Designing a nanobody against a Trueperella pyogenes regulatory domain

How do you cover greasy helices while also satisfying the polar backbone of a neighbouring strand? That is the problem at this site on the alpha-isopropylmalate synthase regulatory domain-containing protein from Trueperella pyogenes. Nothing here is measured: structures and binding effects alike are computational predictions.

Target: MGDGREIGRLGGQTVSEARVKLHAQGQRIMRIGEGVGPVHALDQALRAALTPAYSELEAMHLTDFKVRILDSADGTGAVTRVLLTMNDAAGTWTTVGVGADVIEAAWEALTDGYLYGLMRSVPEPA

Starting nanobody: QVQLQESGGGLVQAGGSLRLSCAASGSIFRFNLMGWYRQAPGKQRELVAHSRRGGPTYYADSVKGRFTISRDNAKNTVYLQMNSLKPEDTAVYYCNAIRISSSPDISIYWGQGTQVTVSS

This is the structural model for those sequences.
């Protein structure tokens, strides 16, 4: 099961790690991403999982994200909201994810973002 | 494990029609995105059409208006209806599906491909 977590320091900078389980071509493998924070690390892991099957992702990029902790009106149950902005040559789009923590929220937002990108991505003939 | 099997390819005269089928060994309702790709000799594989679960369809500009993707959940099958075929549509056509769970867990499936040849 994949998760996002801090794995150490590199040059005095904290490095986060994220893991994505991939089942493809009859094999189960782990894709790992690193980044300065958990959303970036998860994006890297997700890109590593998707790009071999969908080379269109090479033209798409996560350009911005915002994380907010939202209090529940009914008590102490906070939820995390992640808002993502992605772009390709044709334009930009945003997605949102909500979950109990940043990884859950980022996962929803990132996967929706890349699925939308794949729906609109049509390679130009060479 | 889900498997995808394409059928319906073959040889057809320009201007003709074919319907490709992609039969899944499990429920296609669980796939977030299903689609058809094609690869001609010496070219990169390219997207032909996508069908998002509960959402819109997309078509490459080169096939828009001529091809239609559809799903039949009861038969666990995705179709590509190809009309007004041109020699440039000659390629191996691949069915593709992706399932994404709420855990960071992804399943990606490709069919073996079916040959479509359009003679001039």
């Amino acid at each position: 099961m994949g998760d996002g977590r801090e794995i150490g320091r590199l040059g005095g900078q904290t490095v986060s790690e994220a893991r994505v389980k991939l089942h493809a071509q009859g094999q189960r493998i782990m894709r790992i991403g690193e980044g300065v924070g958990p959303v970036h690390a998860l994006d890297q892991a997700l890109r590593a999982a998707l790009t071999p099957a969908y080379s269109e992702l090479e033209a798409m990029h996560l350009t911005d994200f915002k994380v907010r902790i939202l209090d529940s009106a009914d008590g102490t149950g906070a939820v995390t909201r992640v808002l993502l902005t992605m772009n390709d040559a044709a334009g930009t789009w945003t997605t949102v994810g909500v979950g109990a923590d940043v990884i859950e929220a980022a996962w929803e937002a990132l996967t929706d973002g890349y699925l939308y990108g794949l729906m609109r991505s049509v390679p130009e003939p060479a | 494990q889900v498997q995808l099997q394409e059928s319906g390819g073959g040889l057809v005269q320009a201007g003709g029609s074919l319907r490709l089928s992609c039969a899944a060994s499990g429920s296609i309702f669980r796939f977030n995105l299903m689609g058809w790709y094609r690869q001609a000799p010496g070219k990169q594989r390219e997207l032909v059409a996508h069908s998002r679960r509960g959402g819109p369809t997309y078509y490459a500009d080169s096939v828009k208006g001529r091809f239609t993707i559809s799903r039949d959940n009861a038969k666990n099958t995705v179709y590509l209806q190809m009309n007004s075929l041109k020699p440039e549509d000659t390629a191996v056509y691949y069915c593709n599906a992706i399932r994404i769970s709420s855990s960071p867990d992804i399943s990606i499936y490709w069919g073996q491909g079916t040959q479509v040849t359009v003679s001039s």

Numbering is sequential along each chain, not by an antibody scheme. Each round modifies the incumbent, the best design so far, and every changed residue is the binder's.

Round 1 is R52W, in CDR2. Arg52 forms a salt bridge with target Asp112 and rests against Met119. Once tryptophan is introduced, the predicted interaction weakens. The ring meets target Leu115 and Met119 but cannot pair with the acid, so either added bulk or lost polarity could be responsible.

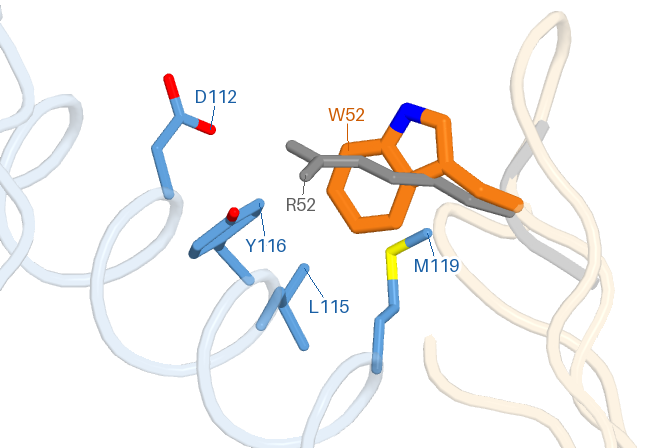
R52W beside target Asp112, Leu115 and Met119, with the old side chain gray, the new one orange and target residues blue. In every panel, a dashed line is a polar contact in that particular model; the text follows the consensus of the predictions, so the two can differ.

Round 2 is N96M+S101W, in CDR3. Asn96 hydrogen-bonds to target Tyr54, and the Ser101 backbone to target Trp107. When both changes are applied, binding should weaken sharply. The variant cannot be placed reliably, so contacts cannot explain the loss.

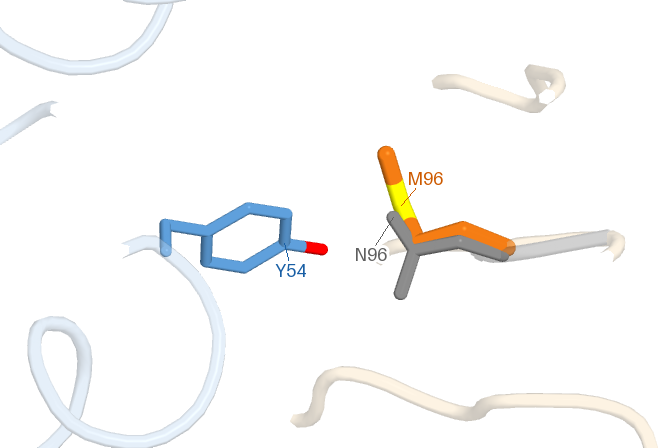
N96M near target Tyr54, with the variant overlaid on the earlier design's pose.

Round 3 is S101G+D105E. The Ser101 backbone bonds to target Trp107, while Asp105 lies against Lys21 on the target strand. Judged against the incumbent, the pair confers improved predicted binding and is carried forward. Gly101 keeps the backbone bond, and the longer Glu105 also reaches target His23 with a hydrogen bond. That reach or glycine's flexibility may help, but neither change is isolated.

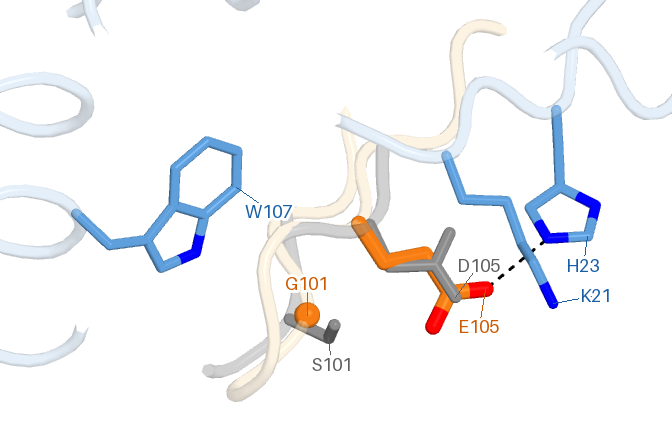
S101G+D105E with target Lys21, His23 and Trp107.

Round 4 is I106P. Ile106 pairs backbone to backbone with target Lys21 and His23, its side chain against Leu22 and Leu50. The flag here is a large predicted affinity loss. Proline has no amide hydrogen, and the bond to target Lys21 disappears, as does the one from binder Pro104. Broken strand pairing is the likely cause.

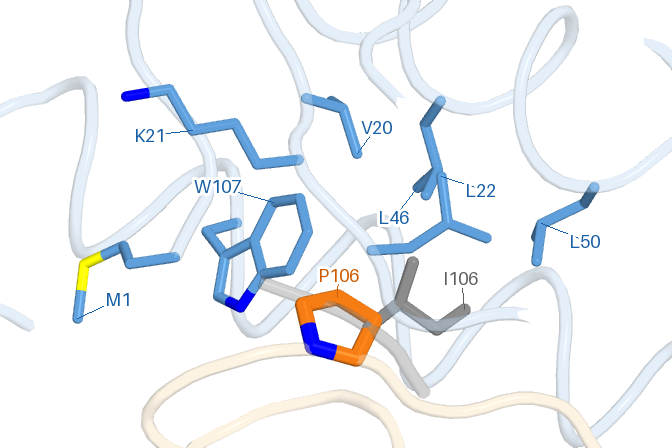
I106P among target Lys21, Leu22, Leu50 and Trp107.

Round 5 is L33S+A97G. Leu33, in CDR1, covers target Leu115 and Met119, while Ala97 grazes target Tyr54. The predicted call is much reduced binding. Ser33 only brushes target Met119, and Gly97 holds no lasting contact. Lost hydrophobic cover or a looser CDR3 base could each contribute.

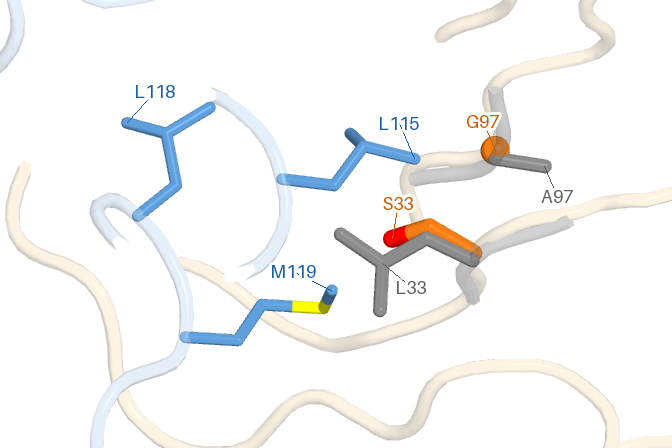
L33S+A97G with target Leu115, Leu118 and Met119.

Round 6 is G101T, where the glycine backbone bonds to target Trp107. Once threonine is in, the modelled interaction weakens. That bond survives, but binder Glu105 loses target His23, suggesting that the loop shifts.

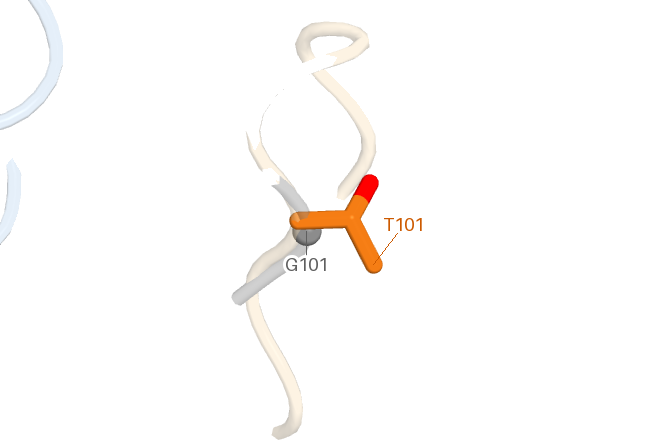
G101T, with no target residue close enough to draw.

Round 7 is G101L, replacing the same glycine bonded to target Trp107. With leucine, binding should weaken. The backbone bond stays and binder Ile106 gains contact with that tryptophan, so the contacts don't explain the decline.

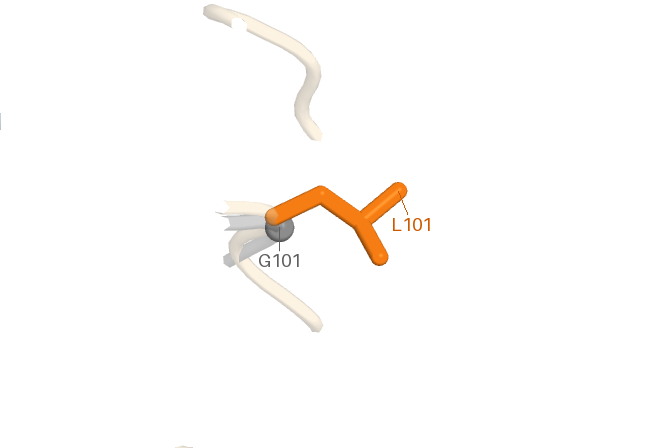
G101L, with no target residue within drawing range.

Round 8 is Y58R, in CDR2. Tyr58 leans on target Met119 and Arg120, where a helix ends. Against the incumbent, arginine confers improved predicted binding and is kept. It retains both contacts and hydrogen-bonds to the target Met119 backbone, while binder Arg45 gains a bond to the target Pro52 backbone. Helix ends like this expose carbonyls, which plausibly suits a flexible donor.

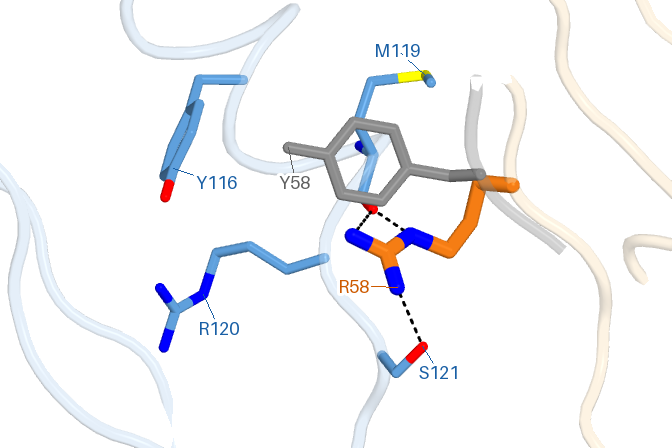
Y58R beside target Tyr116, Met119, Arg120 and Ser121.

Round 9 is R58S+N96T, replacing the hydrogen-bond partners of the target's Met119 backbone and Tyr54. This is flagged as a predicted near no-op for affinity, and the incumbent stays. Both hydrogen bonds persist, so small hydroxyl side chains can apparently do similar jobs.

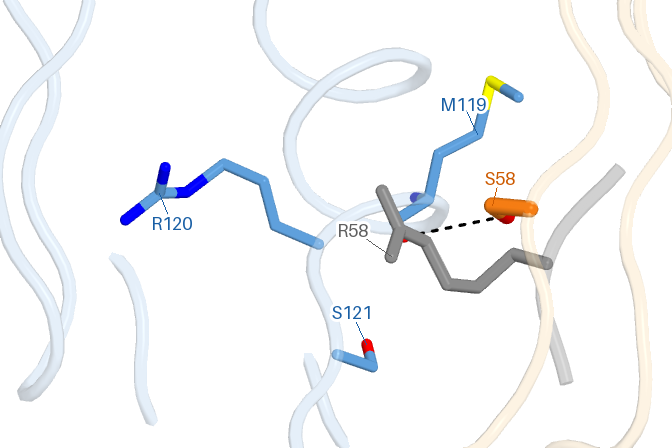
R58S with target Met119, Arg120 and Ser121.

Round 10 applies G101L to the incumbent carrying Arg58, whose Gly101 still bonds to target Trp107. The predicted call is essentially unchanged binding, and glycine stays. The backbone bond again survives, and the contacts don't explain why leucine costs less in this background.

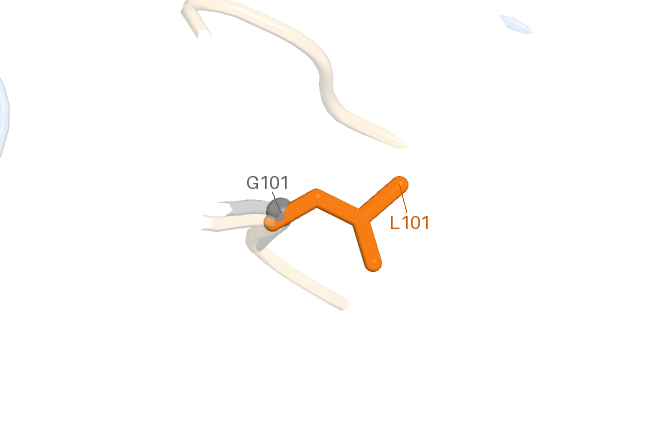
G101L in the Arg58 design, with no target residue near enough to show.

Round 11 is R52N, at the arginine that pairs with target Asp112 and touches Met119. Once asparagine is introduced, the predicted interaction persists about unaltered, and Arg52 stays. Asn52 touches target Met119 without the salt bridge, so the earlier tryptophan penalty probably reflects bulk more than lost charge.

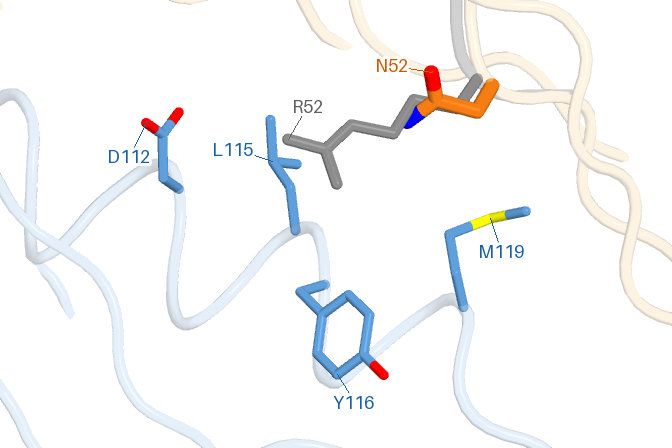
R52N near target Asp112, Leu115 and Met119.

Round 12 is L33V+I106V. Leu33 now contacts target Leu115 and Leu118, and Ile106 sits among target Leu22, Ala49, Leu50 and Trp107. When both are shortened, binding should weaken greatly. Val33 trades target Leu118 for Met119, while Val106 keeps its strand pairing but loses target Ala49 and Leu50. Poorer filling at either site could be responsible.

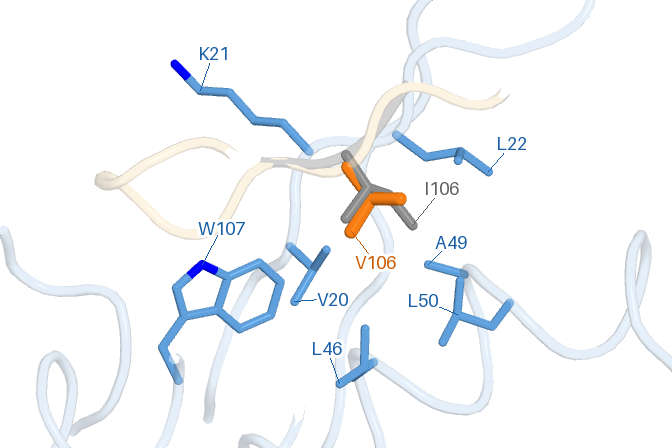
I106V among target Leu22, Ala49, Leu50 and Trp107.

Round 13 is N96V+I108V. Asn96 bonds to target Tyr54, and Ile108 touches target Leu22, Ala53 and Tyr54. Relative to the incumbent, the pair confers greatly diminished predicted binding. Val96 loses the hydrogen bond, and Val108, though still paired with the strand, loses target Ala53 and Tyr54. Both loosen the hold on that tyrosine, a plausible shared cause.

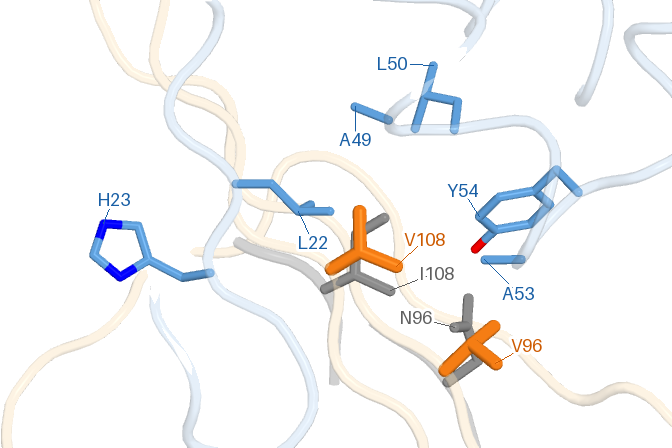
N96V+I108V with target Leu22, His23, Ala53 and Tyr54.

Round 14 is N96L, changing only that hydrogen-bond partner of target Tyr54. The flag is a large expected affinity loss. Leu96 hardly reaches the ring, and binder Leu33 loses target Leu115 and Leu118. Together with the methionine, valine and threonine variants, this suggests that position 96 needs a compact polar group.

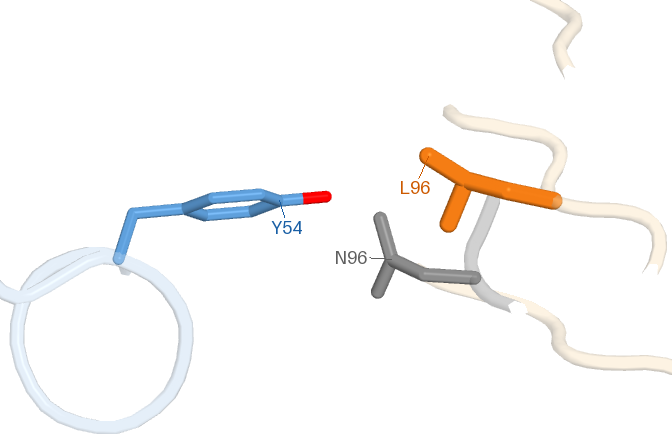
N96L beside target Tyr54.

Round 15 is N96T+S103I. Asn96 bonds to target Tyr54, and the Ser103 backbone to target Trp107. The computed call is sharply reduced binding. Thr96 keeps its bond, but the new isoleucine swaps the backbone bond for packing against the target's Ile103 and Trp107, and binder Pro104 loses target Leu42 and Trp107. Since round 9 tolerates Thr96, S103I is the likelier cause, though it is not tested alone.

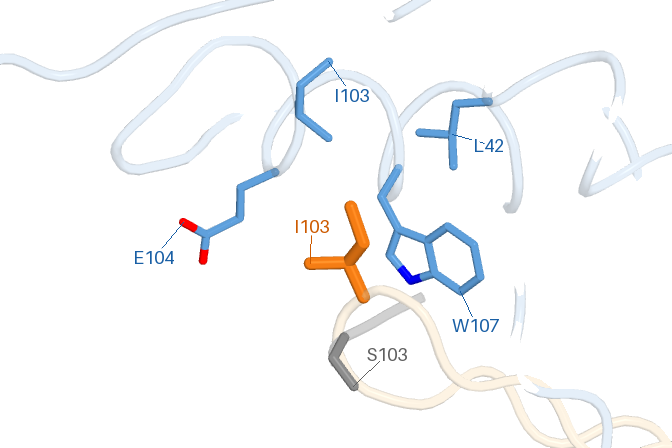
S103I near target Leu42, Ile103 and Trp107.

Round 16 is A97M, at an alanine that skims target Tyr54. Once methionine is introduced, the predicted interaction weakens. Met97 engages the tyrosine no better, while binder Leu33 and Ile100 lose target Leu118 and Leu115 respectively. The extra bulk may unseat nearby packing.

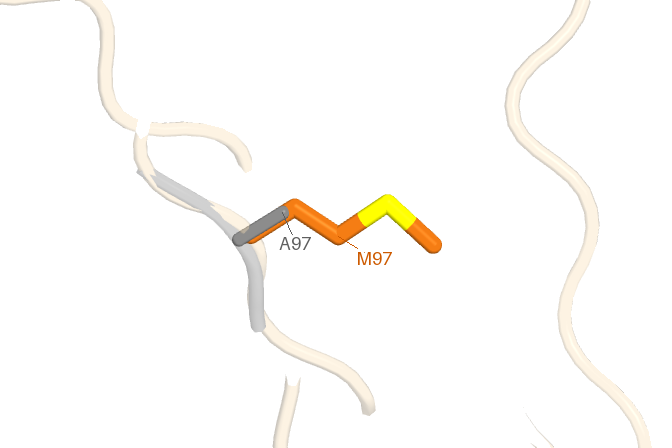
A97M, with no target residue close enough to appear.

Round 17 is S102K, at a serine with only glancing contact to target Trp107. When it is applied, binding should persist roughly unchanged, and Ser102 stays. Lysine is equally peripheral, probably because it faces solvent.

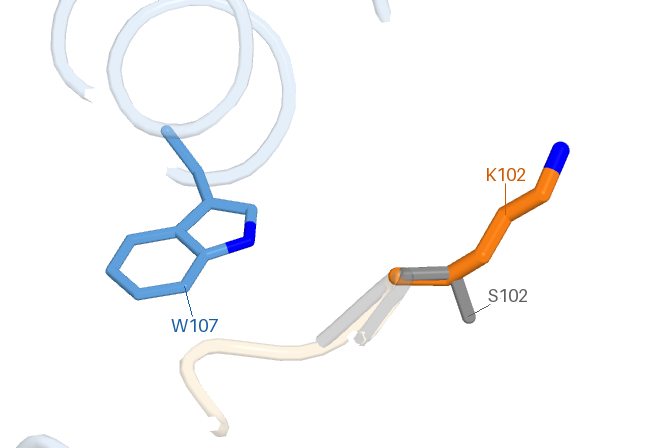
S102K near target Trp107.

Round 18 is L33V alone, at the leucine lying against target Leu115 and Leu118. Judged against the incumbent, it confers much diminished predicted binding. Val33 keeps only target Leu115, and binder Arg45 and His50 lose bonds to the target backbone. Valine seems too short here, and could suffice to explain round 12, leaving the cost of I106V unknown.

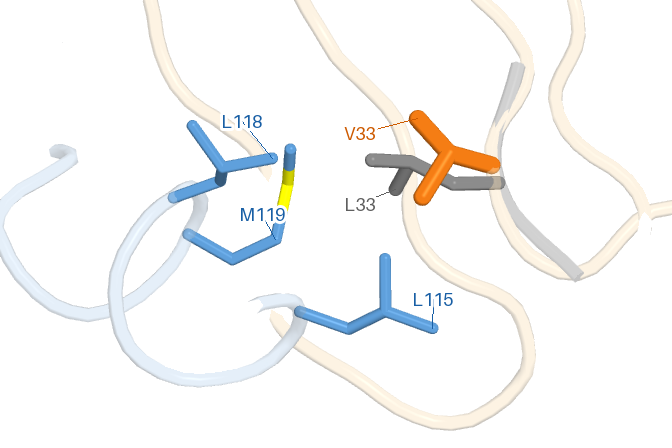
L33V with target Leu115, Leu118 and Met119.

The best design overall carries Y58R+S101G+D105E. Its interface is confidently modelled, and it is predicted to bind far better than the start.

Final nanobody: QVQLQESGGGLVQAGGSLRLSCAASGSIFRFNLMGWYRQAPGKQRELVAHSRRGGPTRYADSVKGRFTISRDNAKNTVYLQMNSLKPEDTAVYYCNAIRIGSSPEISIYWGQGTQVTVSS

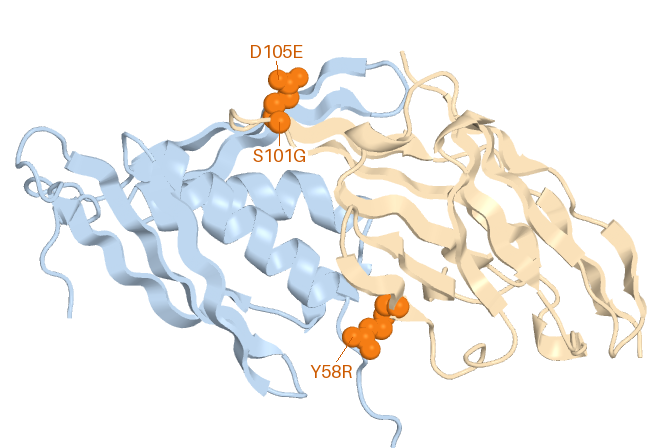
The whole final complex, with the target pale blue, the binder pale orange and side chains that differ from the start as orange spheres.

What the predictions favor is a CDR3 that pairs with the target strand at Lys21 and His23 through binder Pro104, Ile106 and Ile108, with the isoleucines filling the hydrophobic space beside it. They favor backbone bonds from binder positions 101 and 103 to target Trp107, and Gly101 together with a Glu105 that reaches target His23. Along the helices, the binder does best with leucine at 33, a compact hydrogen-bonding residue at 96 for target Tyr54, and a donor at 58 for the target Met119 backbone.

Predicted binding tolerates asparagine at binder position 52 and lysine at 102. The predictions argue against proline at 106, shorter residues at 33, hydrophobic ones at 96, threonine at 101 and extra bulk at 52 or 97. With less certainty, they also discourage leucine at 101, isoleucine at 103 and trimming Ile106 or Ile108.